# Substitutions in a nanobody against ribosomal protein bS16

The target is small ribosomal subunit protein bS16 from unclassified Elusimicrobiota: MAVAIKLKRIGKTLKPVYRVVVIHSKKRCQGAPIEELGHYNPSNKKDIFLNMERINHWIKIGAIVSDTVKGLIKKQTEVLKSI

Our starting binder is this nanobody: QVKLQESGGGLVQPGGSLRLSCASSVPIGRFYFMGWYRQAPGKQRELVAGIFSDGTTLYADSVKGRFTISRDDAKNTVFLQMNSLTTEDTAVYYCNAREPRRYYNPIYWGQGTQVTVSS

Predicted structure:
């Protein structure tokens, strides 16, 4: 059973907020994620949370990490260094 | 109410060592990240070392190999072992913690502890 770590958009189109989730890779879109792994608010770039323990767990099991989530992982480090 | 209290700062000669402690009023398992930042006079606050809840660590290049961050969940405390200190390490050192919430990550700061490296 293939799984992926990707962003799930929530909130209004103009001011979206994202959840970082792990979901089943399927032909049809499904609503419920397996697990919420963090969040990202683009309107406040310091508002990045990534649960790296759970993310690394799913990667070890073979989850495919989207390019957008890979970028957020790098950005979290940059945010921590800049405060 | 979350409170962070630093201790262990002081005056030390170049080449010396200090161990900073950051005691939390709540279990540190609530935080996904704890770290040490420092600010020298006239400079911006910079990350020195950090530790994630999974044990992964971050270090500034200027301290890598000399400083070690660790955590003791039973004591609700994060430590910074500082070895081979130089005058460039002189700064106020602040403890930082980040807690996960659904849409916002509360950020907590300690009051700071002075570290002075001087002959």
């Amino acid at each position: 059973m293939a799984v992926a770590i990707k962003l799930k958009r929530i909130g209004k189109t103009l001011k979206p907020v994202y959840r970082v989730v792990v979901i089943h890779s399927k032909k049809r879109c499904q609503g419920a994620p397996i697990e919420e792994l963090g969040h990202y608010n683009p309107s406040n770039k310091k508002d990045i949370f990534l649960n790296m323990e759970r993310i690394n767990h799913w990667i070890k099991i073979g989850a495919i990490v989207s390019d957008t989530v890979k970028g957020l992982i790098k950005k979290q480090t940059e945010v921590l260094k800049s405060i | 109410q979350v409170k962070l209290q630093e201790s262990g700062g002081g005056l030390v000669q170049p080449g010396g060592s200090l161990r900073l402690s950051c005691a939390s009023s709540v279990p540190i398992g609530r935080f996904y990240f704890m770290g040490w930042y420092r600010q020298a006079p006239g400079k911006q606050r910079e990350l020195v070392a950090g530790i994630f809840s999974d044990g992964t660590t971050l270090y500034a290049d200027s301290v890598k190999g000399r400083f070690t961050i660790s955590r003791d969940d039973a004591k609700n405390t994060v430590f910074l072992q500082m070895n081979s200190l130089t005058t460039e390490d002189t700064a106020v050192y602040y403890c930082n913690a980040r807690e996960p919430r659904r849409y916002y990550n509360p950020i907590y700061w300690g009051q700071g502890t002075q570290v002075t490296v001087s002959s």

The site spans target helices carrying Glu53, Thr77 and Leu80, and strands carrying Arg19, His39, Ile48 and Phe49. The binder's CDR2 and framework face the helical side, CDR3 lies mostly against the strands, and CDR1 reaches both. Residues are numbered sequentially along each chain, without an antibody scheme.

Every structure here, and every gain, loss or tie, is computed rather than measured. We compare each mutant with the best design so far, called the reference.

1. We begin with methionine in place of Tyr32, leucine in place of Phe33, glutamine in place of Phe52 and glutamate in place of Tyr104. Tyr32 hydrogen-bonds to the backbone of target Ile48 and rests against Phe49, both binder phenylalanines touch target Leu80, and Tyr104 grazes target His39 and Asp47. The mutant ranks worse and cannot be placed reliably on the target. Losing so many aromatic rings may be the cause, but we cannot single one out.

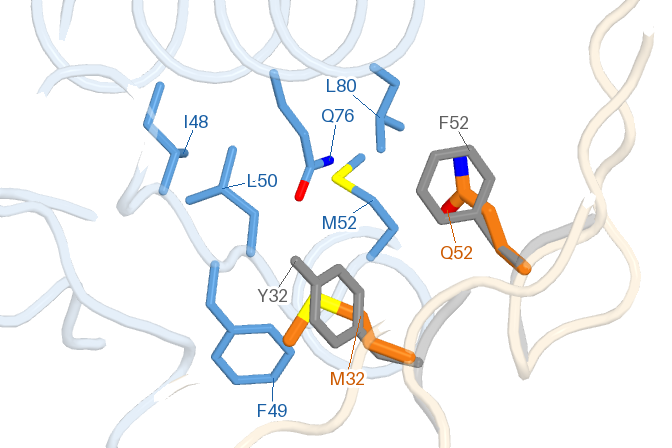
Methionine in place of Tyr32 and glutamine in place of Phe52, overlaid on the earlier pose near target Phe49 and Leu80, with old side chains gray, new ones orange and target residues blue. Only one of the repeated predictions is pictured each time, with dashes for its possible hydrogen bonds; the description keeps to bonds found in a majority of the models.

2. Next comes tyrosine in place of Phe33, a CDR1 residue lying against target Leu80. The substitution is predicted to be harmless, and the reference stays. Tyrosine keeps the contact, presumably because it keeps the ring.

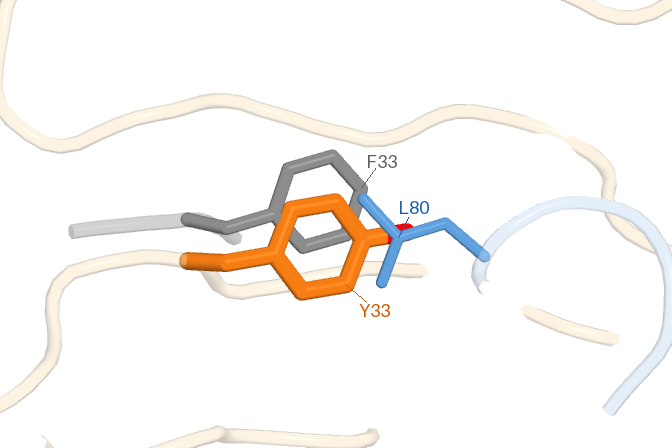
Tyrosine in place of Phe33, with target Leu80.

3. In CDR3 we have tryptophan in place of Tyr103, which leans on target Ile10 and Arg19. The ranking hardly moves. The larger ring meets the same partners, so its extra surface seems to add little.

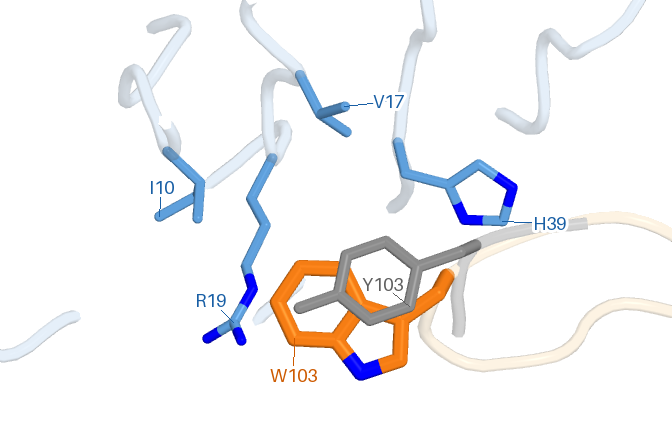
Tryptophan in place of Tyr103, with target Ile10 and Arg19.

4. Next door, valine goes in place of Tyr104, which only brushes target His39 and Asp47. This mutant ranks about level with the reference. Its pose is uncertain, however, so contacts cannot explain the tie.

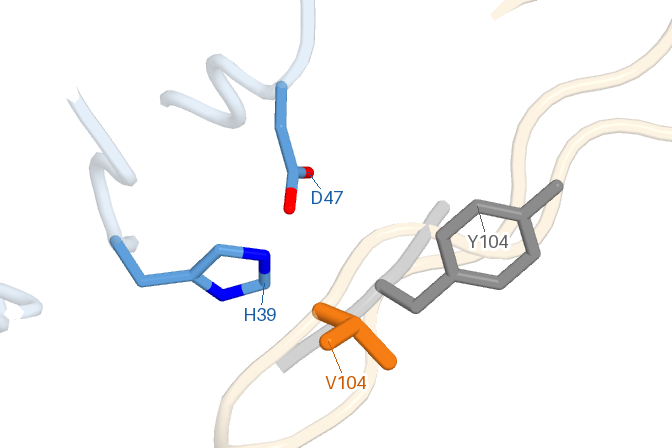
Valine in place of Tyr104, with target His39 and Asp47.

5. Now consider histidine in place of Tyr103, the ring against target Ile10 and Arg19. It is neither a better nor a poorer predicted binder. Histidine exchanges that packing for a hydrogen bond to Arg19, apparently an even trade.

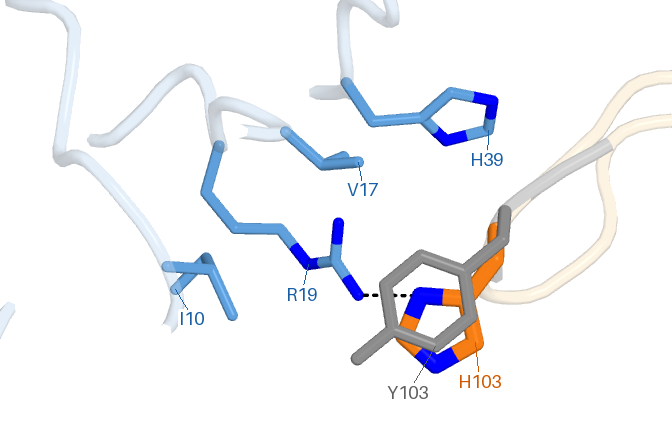
Histidine in place of Tyr103, with target Ile10 and Arg19.

6. In CDR2, glycine goes in place of Leu58, which sits against target Thr77. This is expected to hurt, and no dependable pose emerges. Glycine removes the hydrophobic side chain and loosens the backbone, and either could unsettle the contact with the helix.

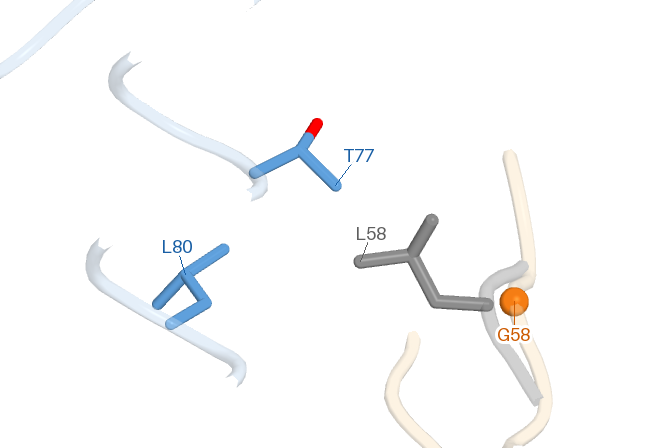
Glycine in place of Leu58, overlaid on the earlier pose with target Thr77 and Leu80.

7. This mutant combines isoleucine in place of Phe52, arginine in place of Ser53, tryptophan in place of Tyr103 and phenylalanine in place of Tyr104. On the target, Phe52 touches Leu80, Tyr103 meets Ile10 and Arg19, and Tyr104 skims His39 and Asp47, while Ser53 has no regular partner. The mutant ranks about the same. The hydrophobic replacements keep those contacts, the arginine just reaches target Glu53, and binder Leu58 shifts from target Thr77 to Leu80. Largely similar chemistry may explain the tie.

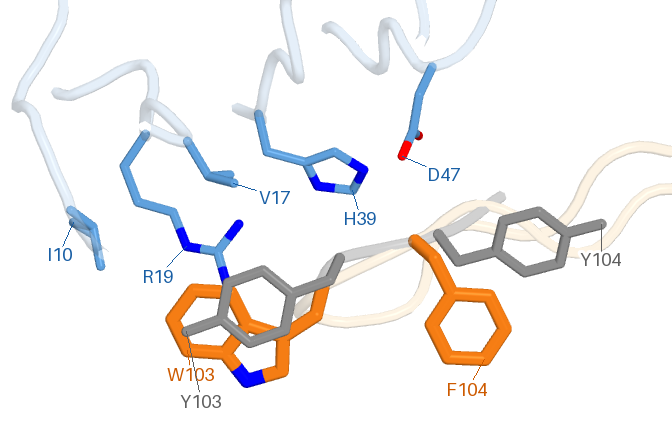
Tryptophan in place of Tyr103 and phenylalanine in place of Tyr104, with target Ile10, Arg19, His39 and Asp47.

8. Take lysine in place of Arg101, a CDR3 residue whose backbone hydrogen-bonds to target His39. The change is predicted to be harmless. The bond persists, as is reasonable for one made through the main chain.

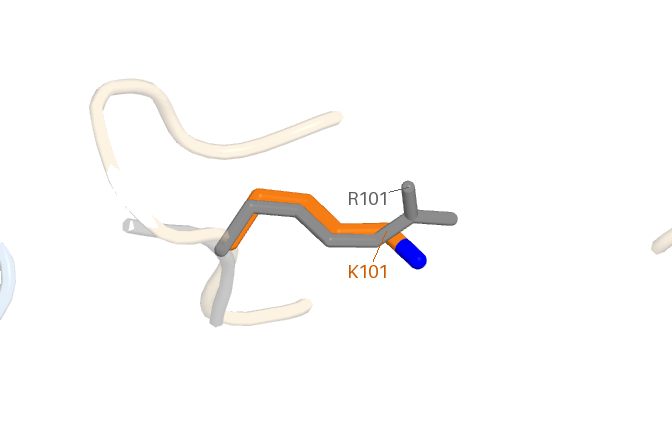
Lysine in place of Arg101, with no target residue near enough to draw.

9. Here we have tyrosine in place of Phe33, glutamate in place of Asp54, leucine in place of Tyr103 and methionine in place of Tyr104. Their old target partners are, respectively, Leu80, Glu53, Ile10 with Arg19, and, faintly, His39 with Asp47. The mutant ranks neither higher nor lower. Glutamate adds contact with target Met52, leucine only grazes target Val17 and Asp47, and binder Arg102 loses its backbone bond to target Arg19. Gains and losses may cancel.

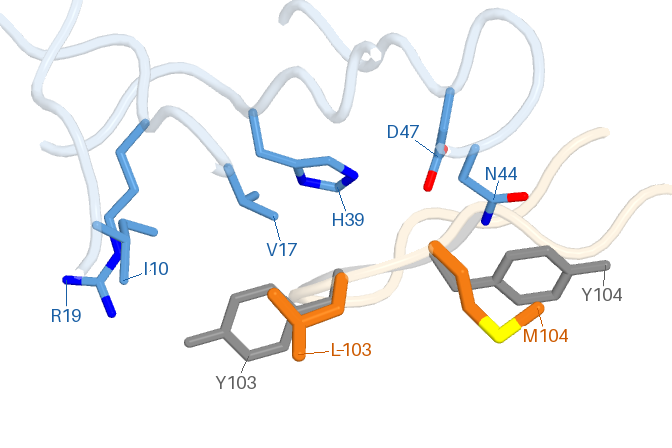
Leucine in place of Tyr103 and methionine in place of Tyr104, with target Val17, Arg19, His39 and Asp47.

10. Leucine goes in place of Glu99, a CDR3 residue with no lasting target contact. The ranking is essentially unchanged, so the starting design remains the reference. Leucine finds no partner either, and the backbone bond from binder Arg102 to target Arg19 disappears again, which suggests that it is dispensable.

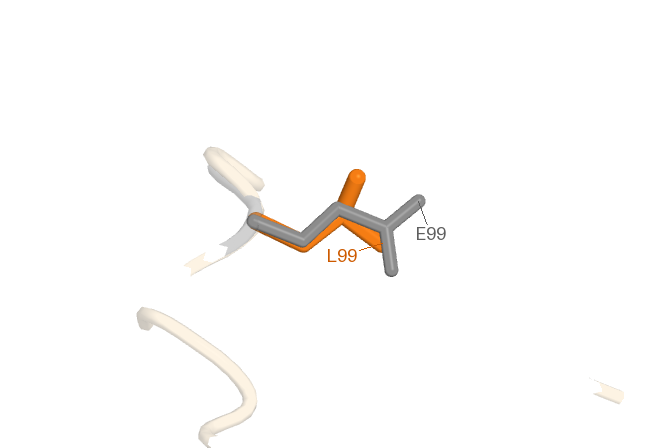
Leucine in place of Glu99, with no target residue near enough to draw.

11. Now we have leucine in place of Phe52, aspartate in place of Ser53, glycine in place of Tyr104 and valine in place of Asn105. Phe52 rests on target Leu80, Ser53 has no regular partner, Tyr104 brushes target His39 and Asp47, and Asn105 hydrogen-bonds to target His39 and the Ile48 backbone. The mutant ranks better and becomes the reference. Asp53 now hydrogen-bonds to the backbone of target Met52 and Glu53, and the Gly104 backbone bonds to target His39. Val105 lies against target Asp47, Leu52 skims target Gln76 and Leu80, and binder Leu58 gains contact with Leu80. The new hydrogen bonds plausibly outweigh those lost, though no substitution can take the credit alone.

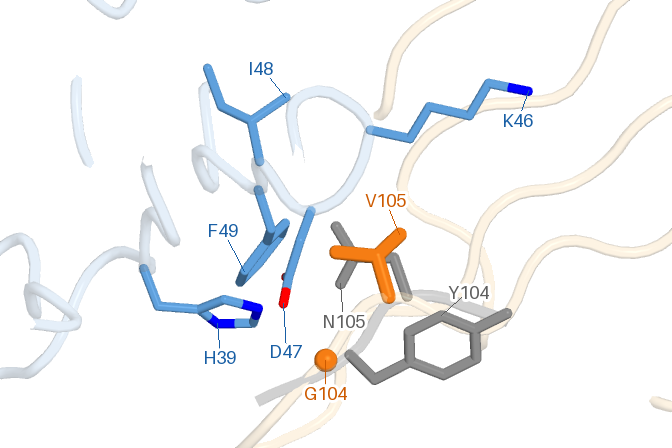
Valine in place of Asn105 and glycine in place of Tyr104, with target His39, Asp47 and Ile48.

12. On this reference, asparagine goes in place of Leu58, which now touches target Thr77 and Leu80. The result is a far poorer predicted binder, without a trustworthy pose. Asparagine is close to leucine in size but polar, so together with the glycine result it points to a need for hydrophobic contact.

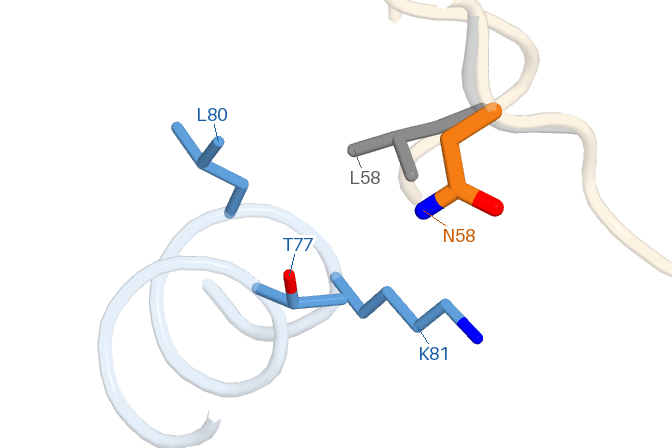
Asparagine in place of Leu58, overlaid on the earlier pose with target Thr77, Leu80 and Lys81.

13. We return to tyrosine in place of Phe33, still against target Leu80. The mutant ranks higher, and Tyr33 is carried forward. Its partner is still Leu80, so the contacts do not explain the gain. The same substitution is neutral in the starting design, which suggests that its value depends on the surrounding sequence.

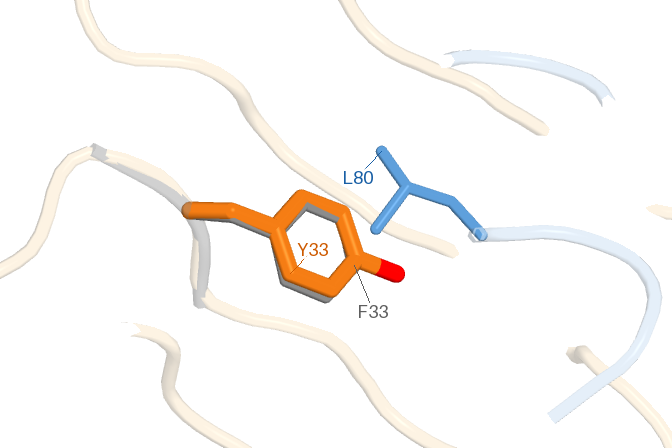
Tyrosine in place of Phe33, beside target Leu80.

14. In CDR1, serine goes in place of Gly29, which makes no consistent target contact. This is predicted to be harmless, and the reference keeps glycine. Serine does not engage the target either, which probably accounts for the tie.

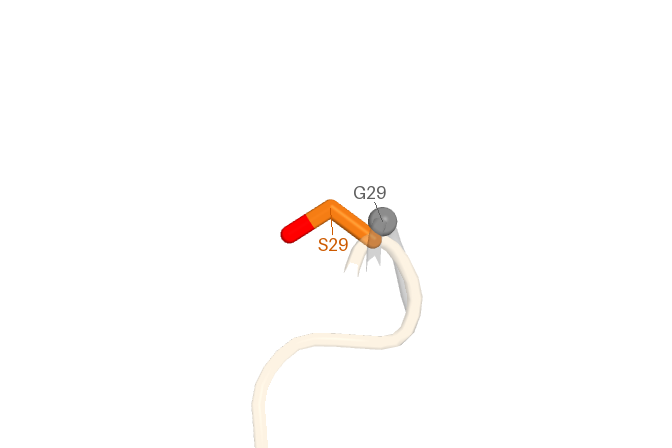
Serine in place of Gly29, with no target residue near enough to draw.

15. In CDR3, isoleucine goes in place of Pro106, which also makes no consistent target contact. The substitution is predicted to be helpful and joins the reference. Isoleucine gains no partner, and binder Val105 loses its contact with target Asp47, so the contacts offer no explanation. Perhaps releasing proline's backbone constraint lets the loop settle differently.

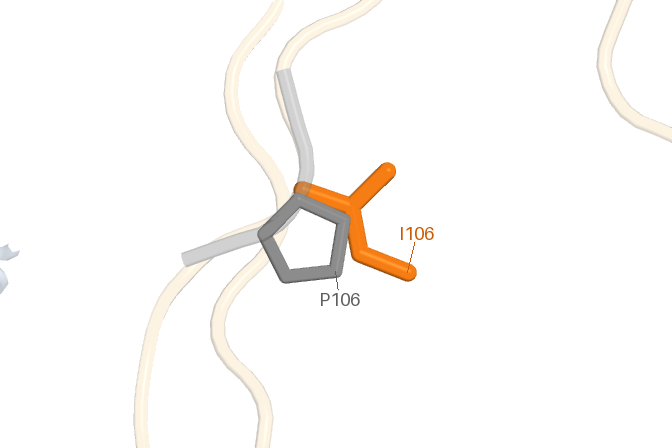
Isoleucine in place of Pro106, with no target residue near enough to draw.

16. Consider leucine in place of Asp54, which in this reference touches target Met52 and hydrogen-bonds to target Asn56. The mutant ranks lower. Leucine lies against target Met52, Glu53 and Asn56, but the hydrogen bond is gone, and neighboring binder Asp53 loses its bonds to the target backbone. Broader packing seems a poor exchange for this polar network.

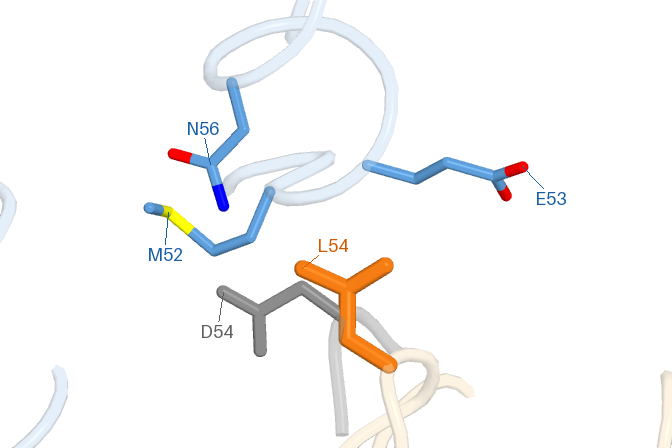
Leucine in place of Asp54, with target Met52, Glu53 and Asn56.

17. Leucine goes in place of Gly104, whose backbone bonds to target His39. This mutant ranks far worse, and its placement is unreliable. Larger residues are tolerated here in the starting design, so the likely problem is specific to the remodelled loop, which may need glycine's small size or flexibility to approach His39.

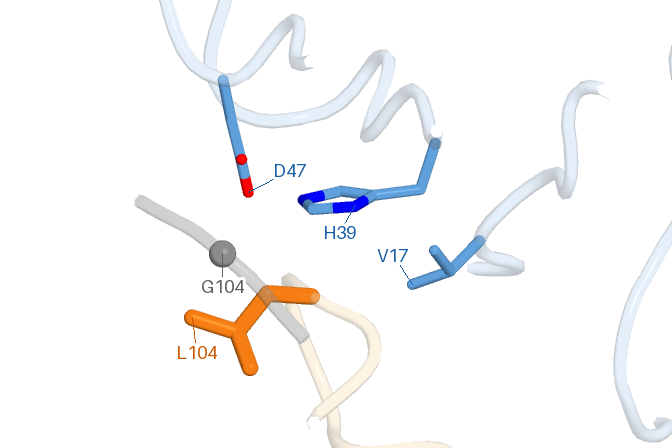
Leucine in place of Gly104, with target Val17, His39 and Asp47.

18. In CDR2, proline goes in place of Leu58, now resting on target Leu80. This is expected to hurt badly, and the mutant has no convincing pose. Proline lacks leucine's reach and may distort the backbone. Like glycine and asparagine, it probably cannot supply the hydrophobic contact with the helix.

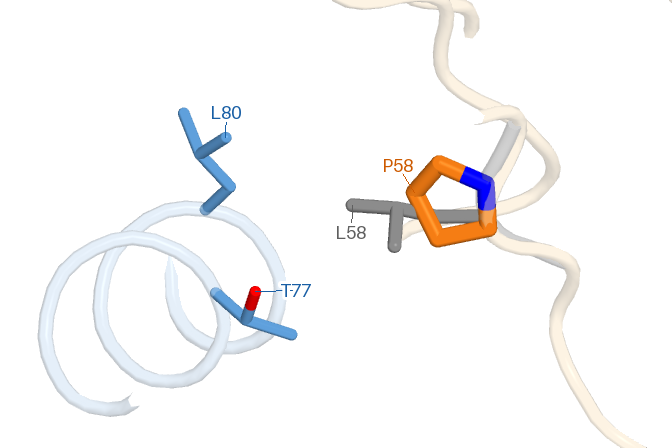
Proline in place of Leu58, overlaid on the earlier pose with target Thr77 and Leu80.

The best design overall is mutant 15: QVKLQESGGGLVQPGGSLRLSCASSVPIGRFYYMGWYRQAPGKQRELVAGILDDGTTLYADSVKGRFTISRDDAKNTVFLQMNSLTTEDTAVYYCNAREPRRYGVIIYWGQGTQVTVSS

It carries Tyr33, Leu52, Asp53, Gly104, Val105 and Ile106. It ranks far better than the starting design, and its interface is predicted with confidence.

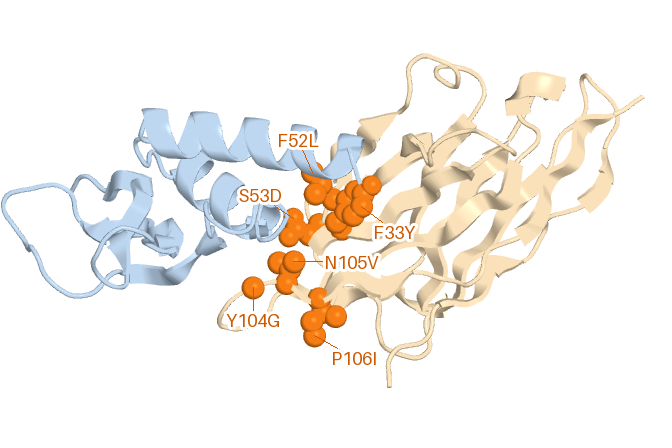
The whole final complex, with the target pale blue, the binder pale orange and side chains that differ from the start as orange spheres.

So what does this target want? Around its Leu80, the predictions favor hydrophobic cover from the binder: leucine at 58 and an aromatic ring at 33, preferably tyrosine in the improved background, with Arg98 alongside. Binder Tyr37, Arg45, Leu47 and Trp109 extend that surface over target Lys81 and Ile83, while binder Tyr32 and Pro100 cover target Phe49, although these supporting residues are not tested individually.

Near target Met52, Glu53 and Asn56, the predictions favor short hydrogen-bonding side chains, here aspartates at binder positions 53 and 54. By target His39, they favor a CDR3 with glycine at 104 and isoleucine over proline at 106. Binder positions 101 and 103 look more permissive, at least in the starting design. The substitutions to avoid, on these predictions, are those that remove the hydrophobic side chain of Leu58, trade the hydrogen bonding of Asp54 for grease, or put bulk back at 104 in the remodelled loop.